The target was the (S)-ureidoglycine aminohydrolase cupin domain-containing protein from Pannonibacter, possibly just one domain of it. Its site consisted largely of strands and loops, with an aromatic patch bordered by charged side chains.

Target sequence: MALIENGSIGKPQDGGSATQENRSGSATPAFRYATLNTAAMRSAPIRPEWIIEGTPQARLASLSTGTNGWSSTDHWECTAGTFHWHFFWDETVLFLEGEVHITDEAGNTYEGRPGVSMLFPAGTRAVWHVPVYVRKIAFNRRPMPWTVSFLMKVSARLGRLFGRG

Starting minibinder, 73 residues: GAEELADLVETLLEEGKKNAALLFAAYLYDRARQKDPDSPMVEAAEDVMSEIVAKGRVNRKRLLEVIRYVFEN

The binder initially faced the site with helices 2 and 3. Its L22, A26, Y29, M49 and V53 covered target F88 and W89, while its D30 paired with target R142, and its E46 and D47 with target R47. All structures here were predicted, and every shift in binding was computed from them rather than measured. Each candidate was built on the best design so far, called the reference, and compared with it.

## Candidate 1: L23V/M49F

There was reason to expect that L23V/M49F weakened binding. Binder L23 had rested against target R142 and P145, and binder M49 against F88 and W89. A rigid phenylalanine may have fitted those rings less well than a flexible methionine, but the candidate could not be placed reliably, and either change could have been responsible.

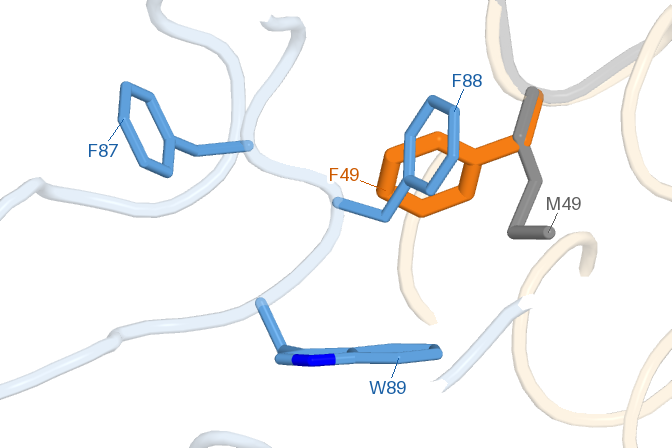
M49F overlaid on the earlier pose near target F87, F88 and W89, with the old side chain gray, the new one orange and target residues blue. Throughout, dashed lines are the polar contacts of just the one model drawn; the discussion ignores those that don't recur across predictions.

## Candidate 2: R33E/A54S

Next came R33E/A54S, which was predicted to hurt binding. Binder R33 had hydrogen-bonded to the backbone of target N6, while binder A54 only grazed H86 and R125. Glutamate cannot replace arginine as a hydrogen-bond donor, a possible cost, though no dependable pose emerged to confirm it.

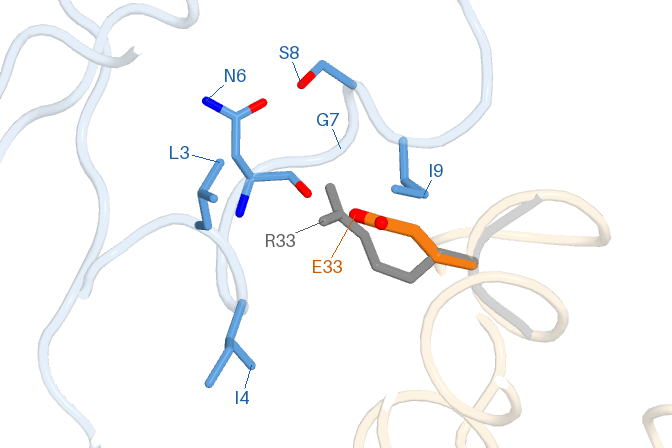
R33E overlaid on the earlier pose, near target N6, G7 and S8.

## Candidate 3: N19I/Q34Y

N19I/Q34Y seemed to diminish predicted affinity. On binder helix 2, N19 had just brushed target A122 and G123, and Q34 had no lasting partner. Such sparse contacts did not explain the loss, and the new binding mode was uncertain. The starting design remained the reference.

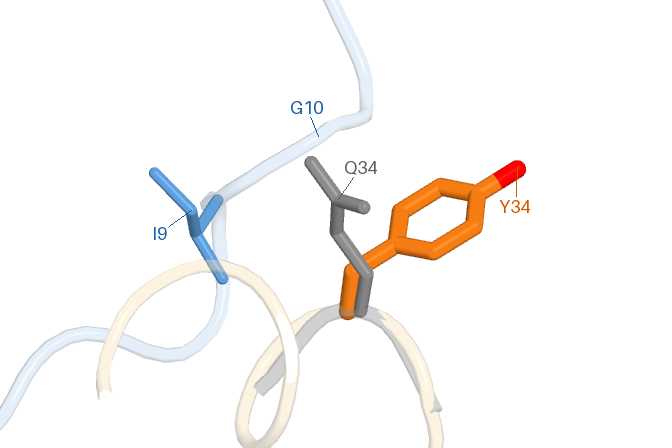
Q34Y overlaid on the earlier pose, near target I9 and G10.

## Candidate 4: A26V/S50D

With A26V/S50D, the prediction was a better binder than the reference, and both changes were kept. Binder A26 had touched only target W89, whereas valine also reached F88 and R142. Binder D50 retained serine's hydrogen bond to target H86 and its packing against F88, adding a hydrogen bond to target W50 and a salt bridge to R47.

Fuller packing and a richer polar network probably outweighed the repulsion from nearby target E49, although the two contributions could not be separated. The pose shifted, and binder L23 eased away from target R142.

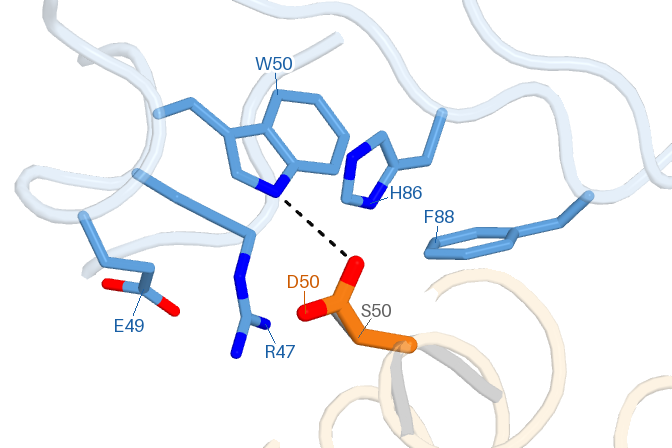
S50D among target R47, E49, W50, H86 and F88, with the old binder overlaid on the new pose.

## Candidate 5: L23V/V53A

L23V/V53A was expected to make binding much weaker. Binder L23 by now only skimmed the target, but V53 had nestled among target H86, F88, G123 and R125. Removing two methyl groups there plausibly left a gap. Without a reliable pose, however, L23V could not be cleared of blame.

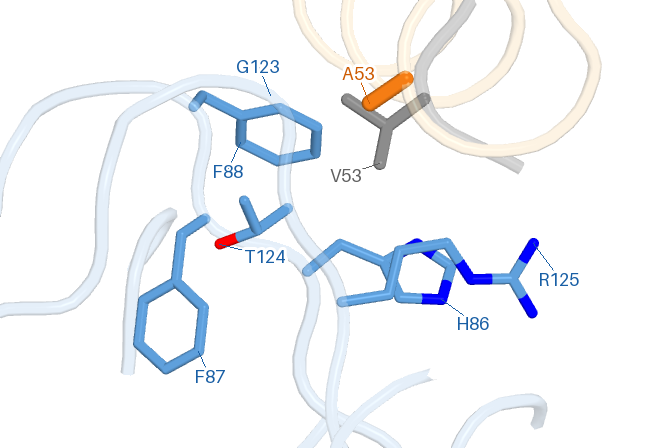
V53A beside target H86, F88, G123 and R125.

## Candidate 6: E46V/D50S

Then there was E46V/D50S, which badly hurt modelled binding and left no convincing pose. Binder E46 had lain against target L3, and binder D50 had linked target R47, W50 and H86. A short, neutral serine could hardly maintain that whole network, which suggested that the aspartate mattered, though E46V may have contributed.

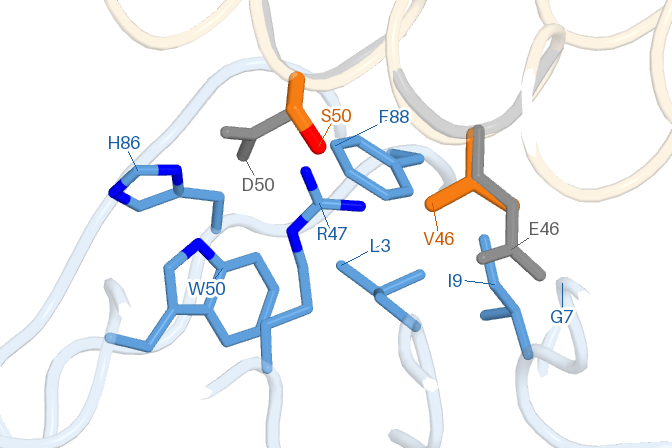
D50S and E46V overlaid on the earlier pose, near target L3, R47, W50 and H86.

## Candidate 7: E46W

E46W appeared to diminish computed affinity sharply. As the only change, it accounted for the loss in this reference. Binder E46 had packed against target L3, and perhaps a bulky indole could not be accommodated in that arrangement, but the candidate's placement was too uncertain to tell.

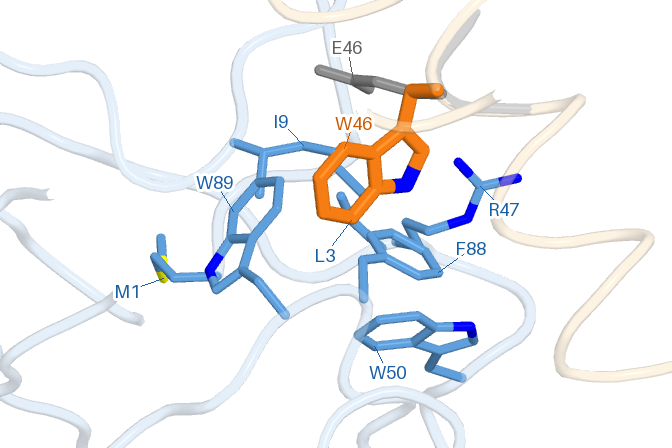
E46W overlaid on the earlier pose, near target L3, R47, W50 and F88.

## Candidate 8: Y29D/M49I

Y29D/M49I gave what was predicted to be a far poorer binder, with no settled pose. Binder Y29 had covered target W89 and hydrogen-bonded to the backbone of I9, while binder M49 lay on F88. Either a charge beside the tryptophan or a stiffer, branched side chain against the phenylalanine could have disrupted this greasy patch.

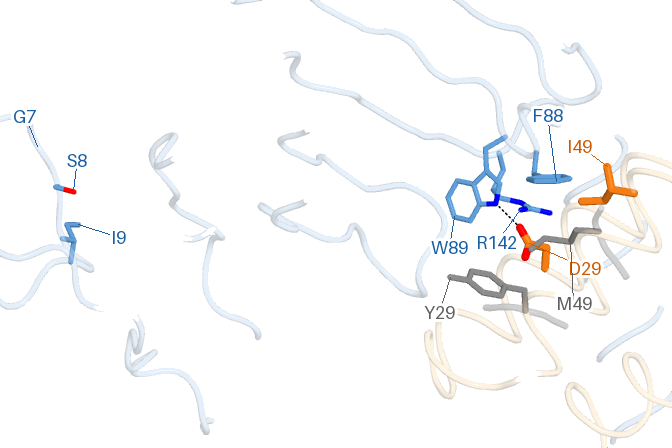
Y29D and M49I with target I9, F88, W89 and R142.

## Candidate 9: L23N

There was reason to expect that L23N strengthened binding, and it entered the reference. Leucine had only grazed target R142 and P143, whereas asparagine settled against P143. As the pose shifted, binder F24 met target L151, and binder L8 met S155 and L158. The benefit may therefore have come from a smaller, polar residue letting the binder reseat itself.

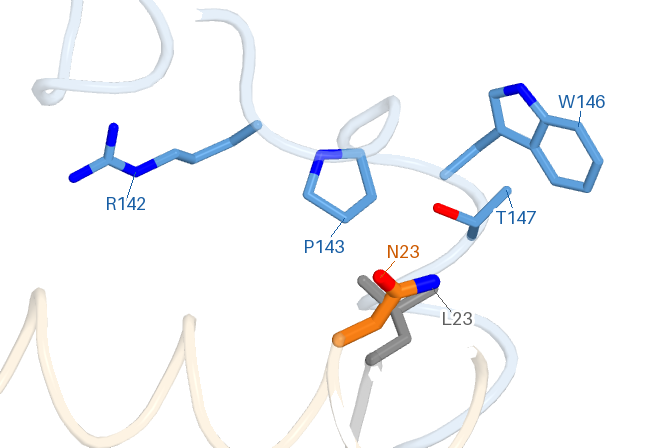
L23N beside target R142, P143, W146 and T147.

## Candidate 10: L5V/L22D

Next was L5V/L22D, predicted to hurt binding severely. Binder L5, on helix 1, had scarcely reached target S155, but L22 had sat against target F88 and A122. The cost of stripping water from a carboxylate on that nonpolar surface was the likelier cause, though no trustworthy pose supported the inference.

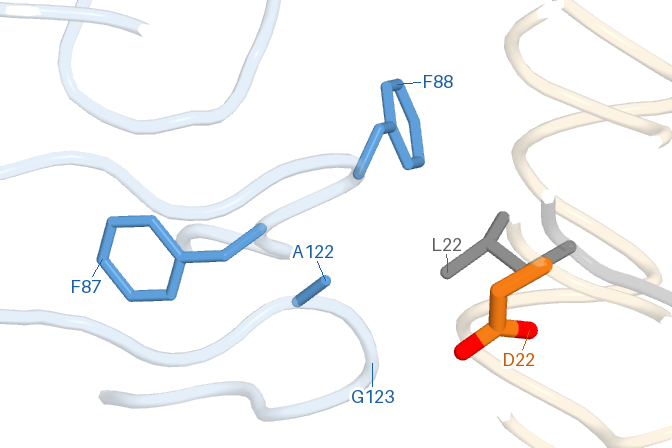
L22D overlaid on the earlier pose, near target F88, A122 and G123.

## Candidate 11: N19D/E46Y

N19D/E46Y seemed to leave predicted affinity intact, and was not kept. Binder position 19 lost its hydrogen bond to the backbone of target A122. Binder E46, by then salt-bridged to target R47, gave way to a tyrosine lying against R47 and F88. The pose moved, loosening contacts at binder L8 and D50, so the new aromatic packing may simply have offset the losses.

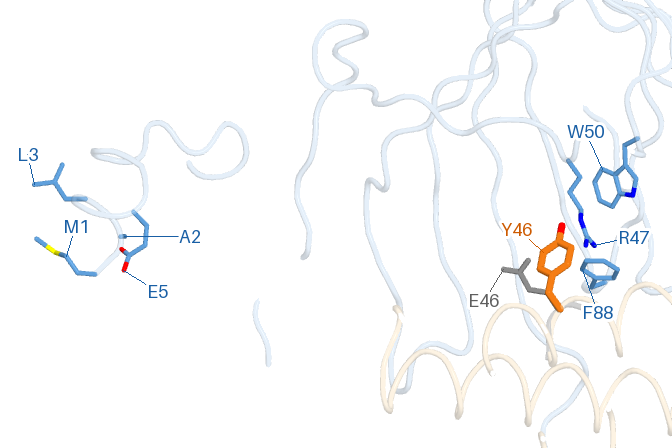
E46Y near target R47, W50 and F88.

## Candidate 12: K18N/A54Q

With K18N/A54Q, predicted binding was on par with the reference, which stayed in place. Shortening binder K18 removed its hydrogen bond to the backbone of target G123. At binder position 54, a backbone hydrogen bond to target R125 was exchanged for packing against H86, and binder L8 also lost its contacts. These interactions were apparently minor or replaceable.

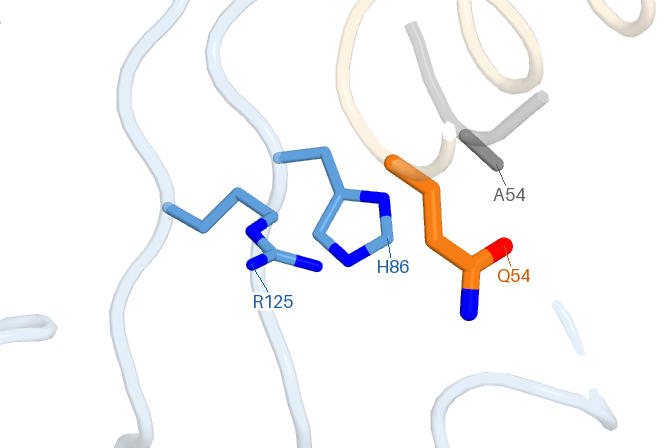
A54Q beside target H86 and R125.

## Candidate 13: E46I/D50S

E46I/D50S was expected to make binding far weaker, and the complex could not be modelled with confidence. Both binder carboxylates had paired with target R47, and D50 had also hydrogen-bonded to target W50 and H86. Since candidate 11 had tolerated losing E46, suspicion fell on D50S, although a branched residue at 46 accompanied it both times.

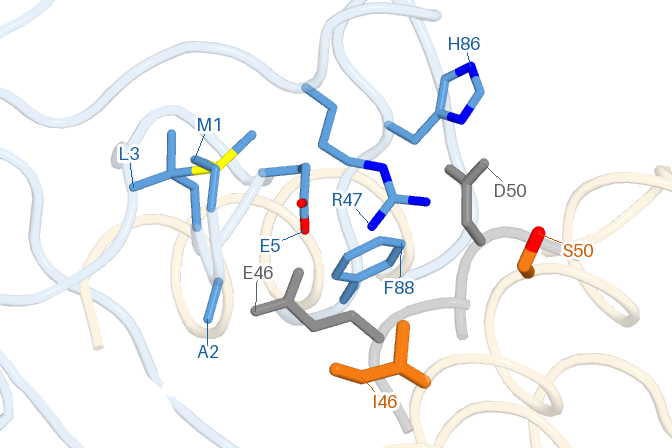
D50S and E46I overlaid on the earlier pose, near target R47, H86 and F88.

## Candidate 14: Y29N/P37N

Then came Y29N/P37N, which made little difference to modelled binding and was set aside. Binder position 29 gave up target W89, and loop position 37 had no consistent contact either way. In the shifted pose, binder V26 gained target P143, while binder D50 lost its salt bridge to R47. Neither that bridge nor the tyrosine looked essential, hinting that candidate 8 had suffered from its new charge or from M49I.

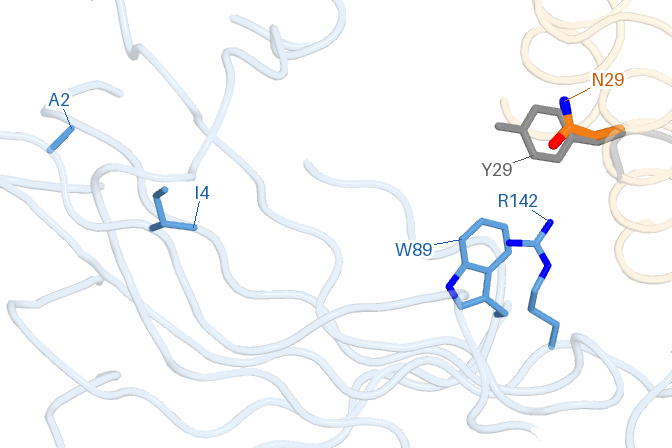
Y29N near target W89 and R142.

## Candidate 15: N19L/E46W

N19L/E46W seemed to enhance predicted affinity, and both changes were carried forward. Binder L19 packed against target A122 in place of the earlier hydrogen bond, and W46 spread across target R47, W50 and F88. The pose shifted, binder E43 took over the salt bridge to R47, and binder L8 lost its packing.

The same tryptophan had been very costly in candidate 7. Presumably L23N, N19L or both now allowed a pose with room for the ring.

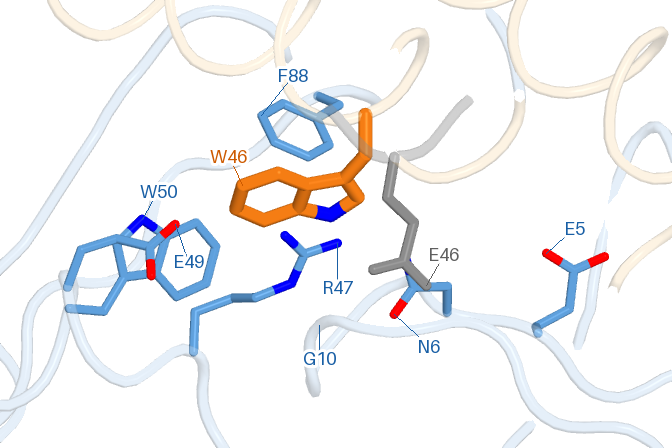
E46W among target R47, E49, W50 and F88.

## Candidate 16: R33K/D47Y

R33K/D47Y gave a binder predicted to be better than the reference, and both changes were retained. Binder D47 had sat near the similarly charged target E49, whereas tyrosine packed against that glutamate and hydrogen-bonded to it. Binder R33 had paired with target E5 but lain close to positive R142, while lysine merely brushed target L3. Relief of either repulsion could have helped, and the pose moved as well.

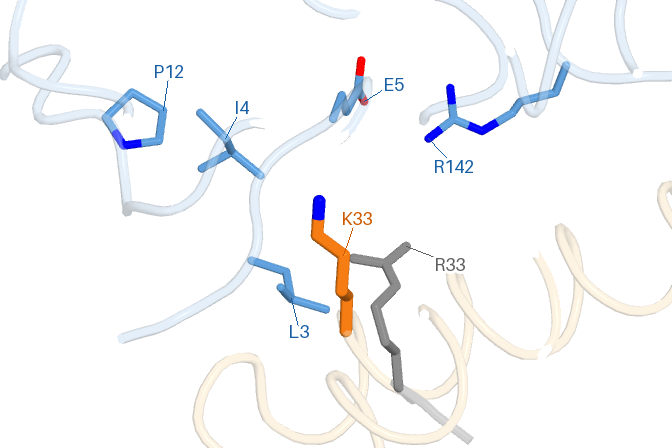
R33K near target L3, E5 and R142.

## The final design

Candidate 16 was the best overall, carrying N19L/L23N/A26V/R33K/E46W/D47Y/S50D. Its interface was modelled with confidence, and its predicted binding was far better than that of the starting design.

Final sequence: GAEELADLVETLLEEGKKLAALNFAVYLYDRAKQKDPDSPMVEAAWYVMDEIVAKGRVNRKRLLEVIRYVFEN

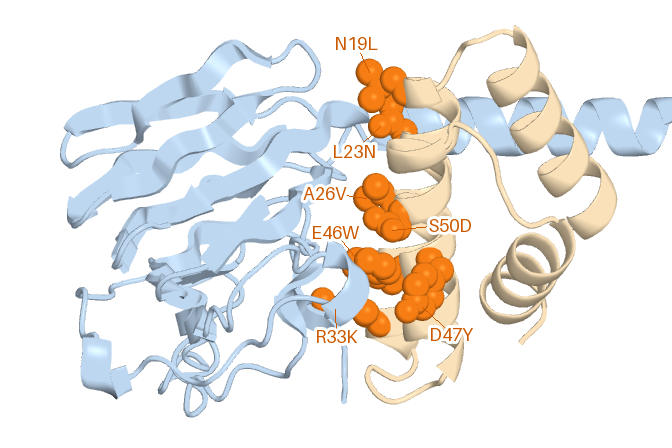
The final complex, with the target pale blue, the binder pale orange and side chains that differ from the start as orange spheres.

## What this target wanted

The predictions favored hydrophobic cover for target F88 and its neighbors, supplied by binder L22, V26, M49 and V53. Beside this core they favored aspartate at binder position 50, accepting hydrogen bonds from target W50 and H86. Tryptophan at binder position 46 extended the packing, but was favored only with N23 and L19 present.

Around the rim, the preferred design set a small polar N23 against target P143, nonpolar L19 and F24 against A122 and L151, and acidic D30 and E43 against R142 and R47. It offered target E49 a hydrogen-bond donor, Y47, in place of another acid.

The predictions argued against a charge at binder position 22, a smaller residue at 53, a return to serine at 50, and replacing methionine at 49 with phenylalanine or isoleucine, though each warning came from paired changes. Binder K18 and Y29 appeared more negotiable, as both could become asparagine in candidates with little change in predicted binding.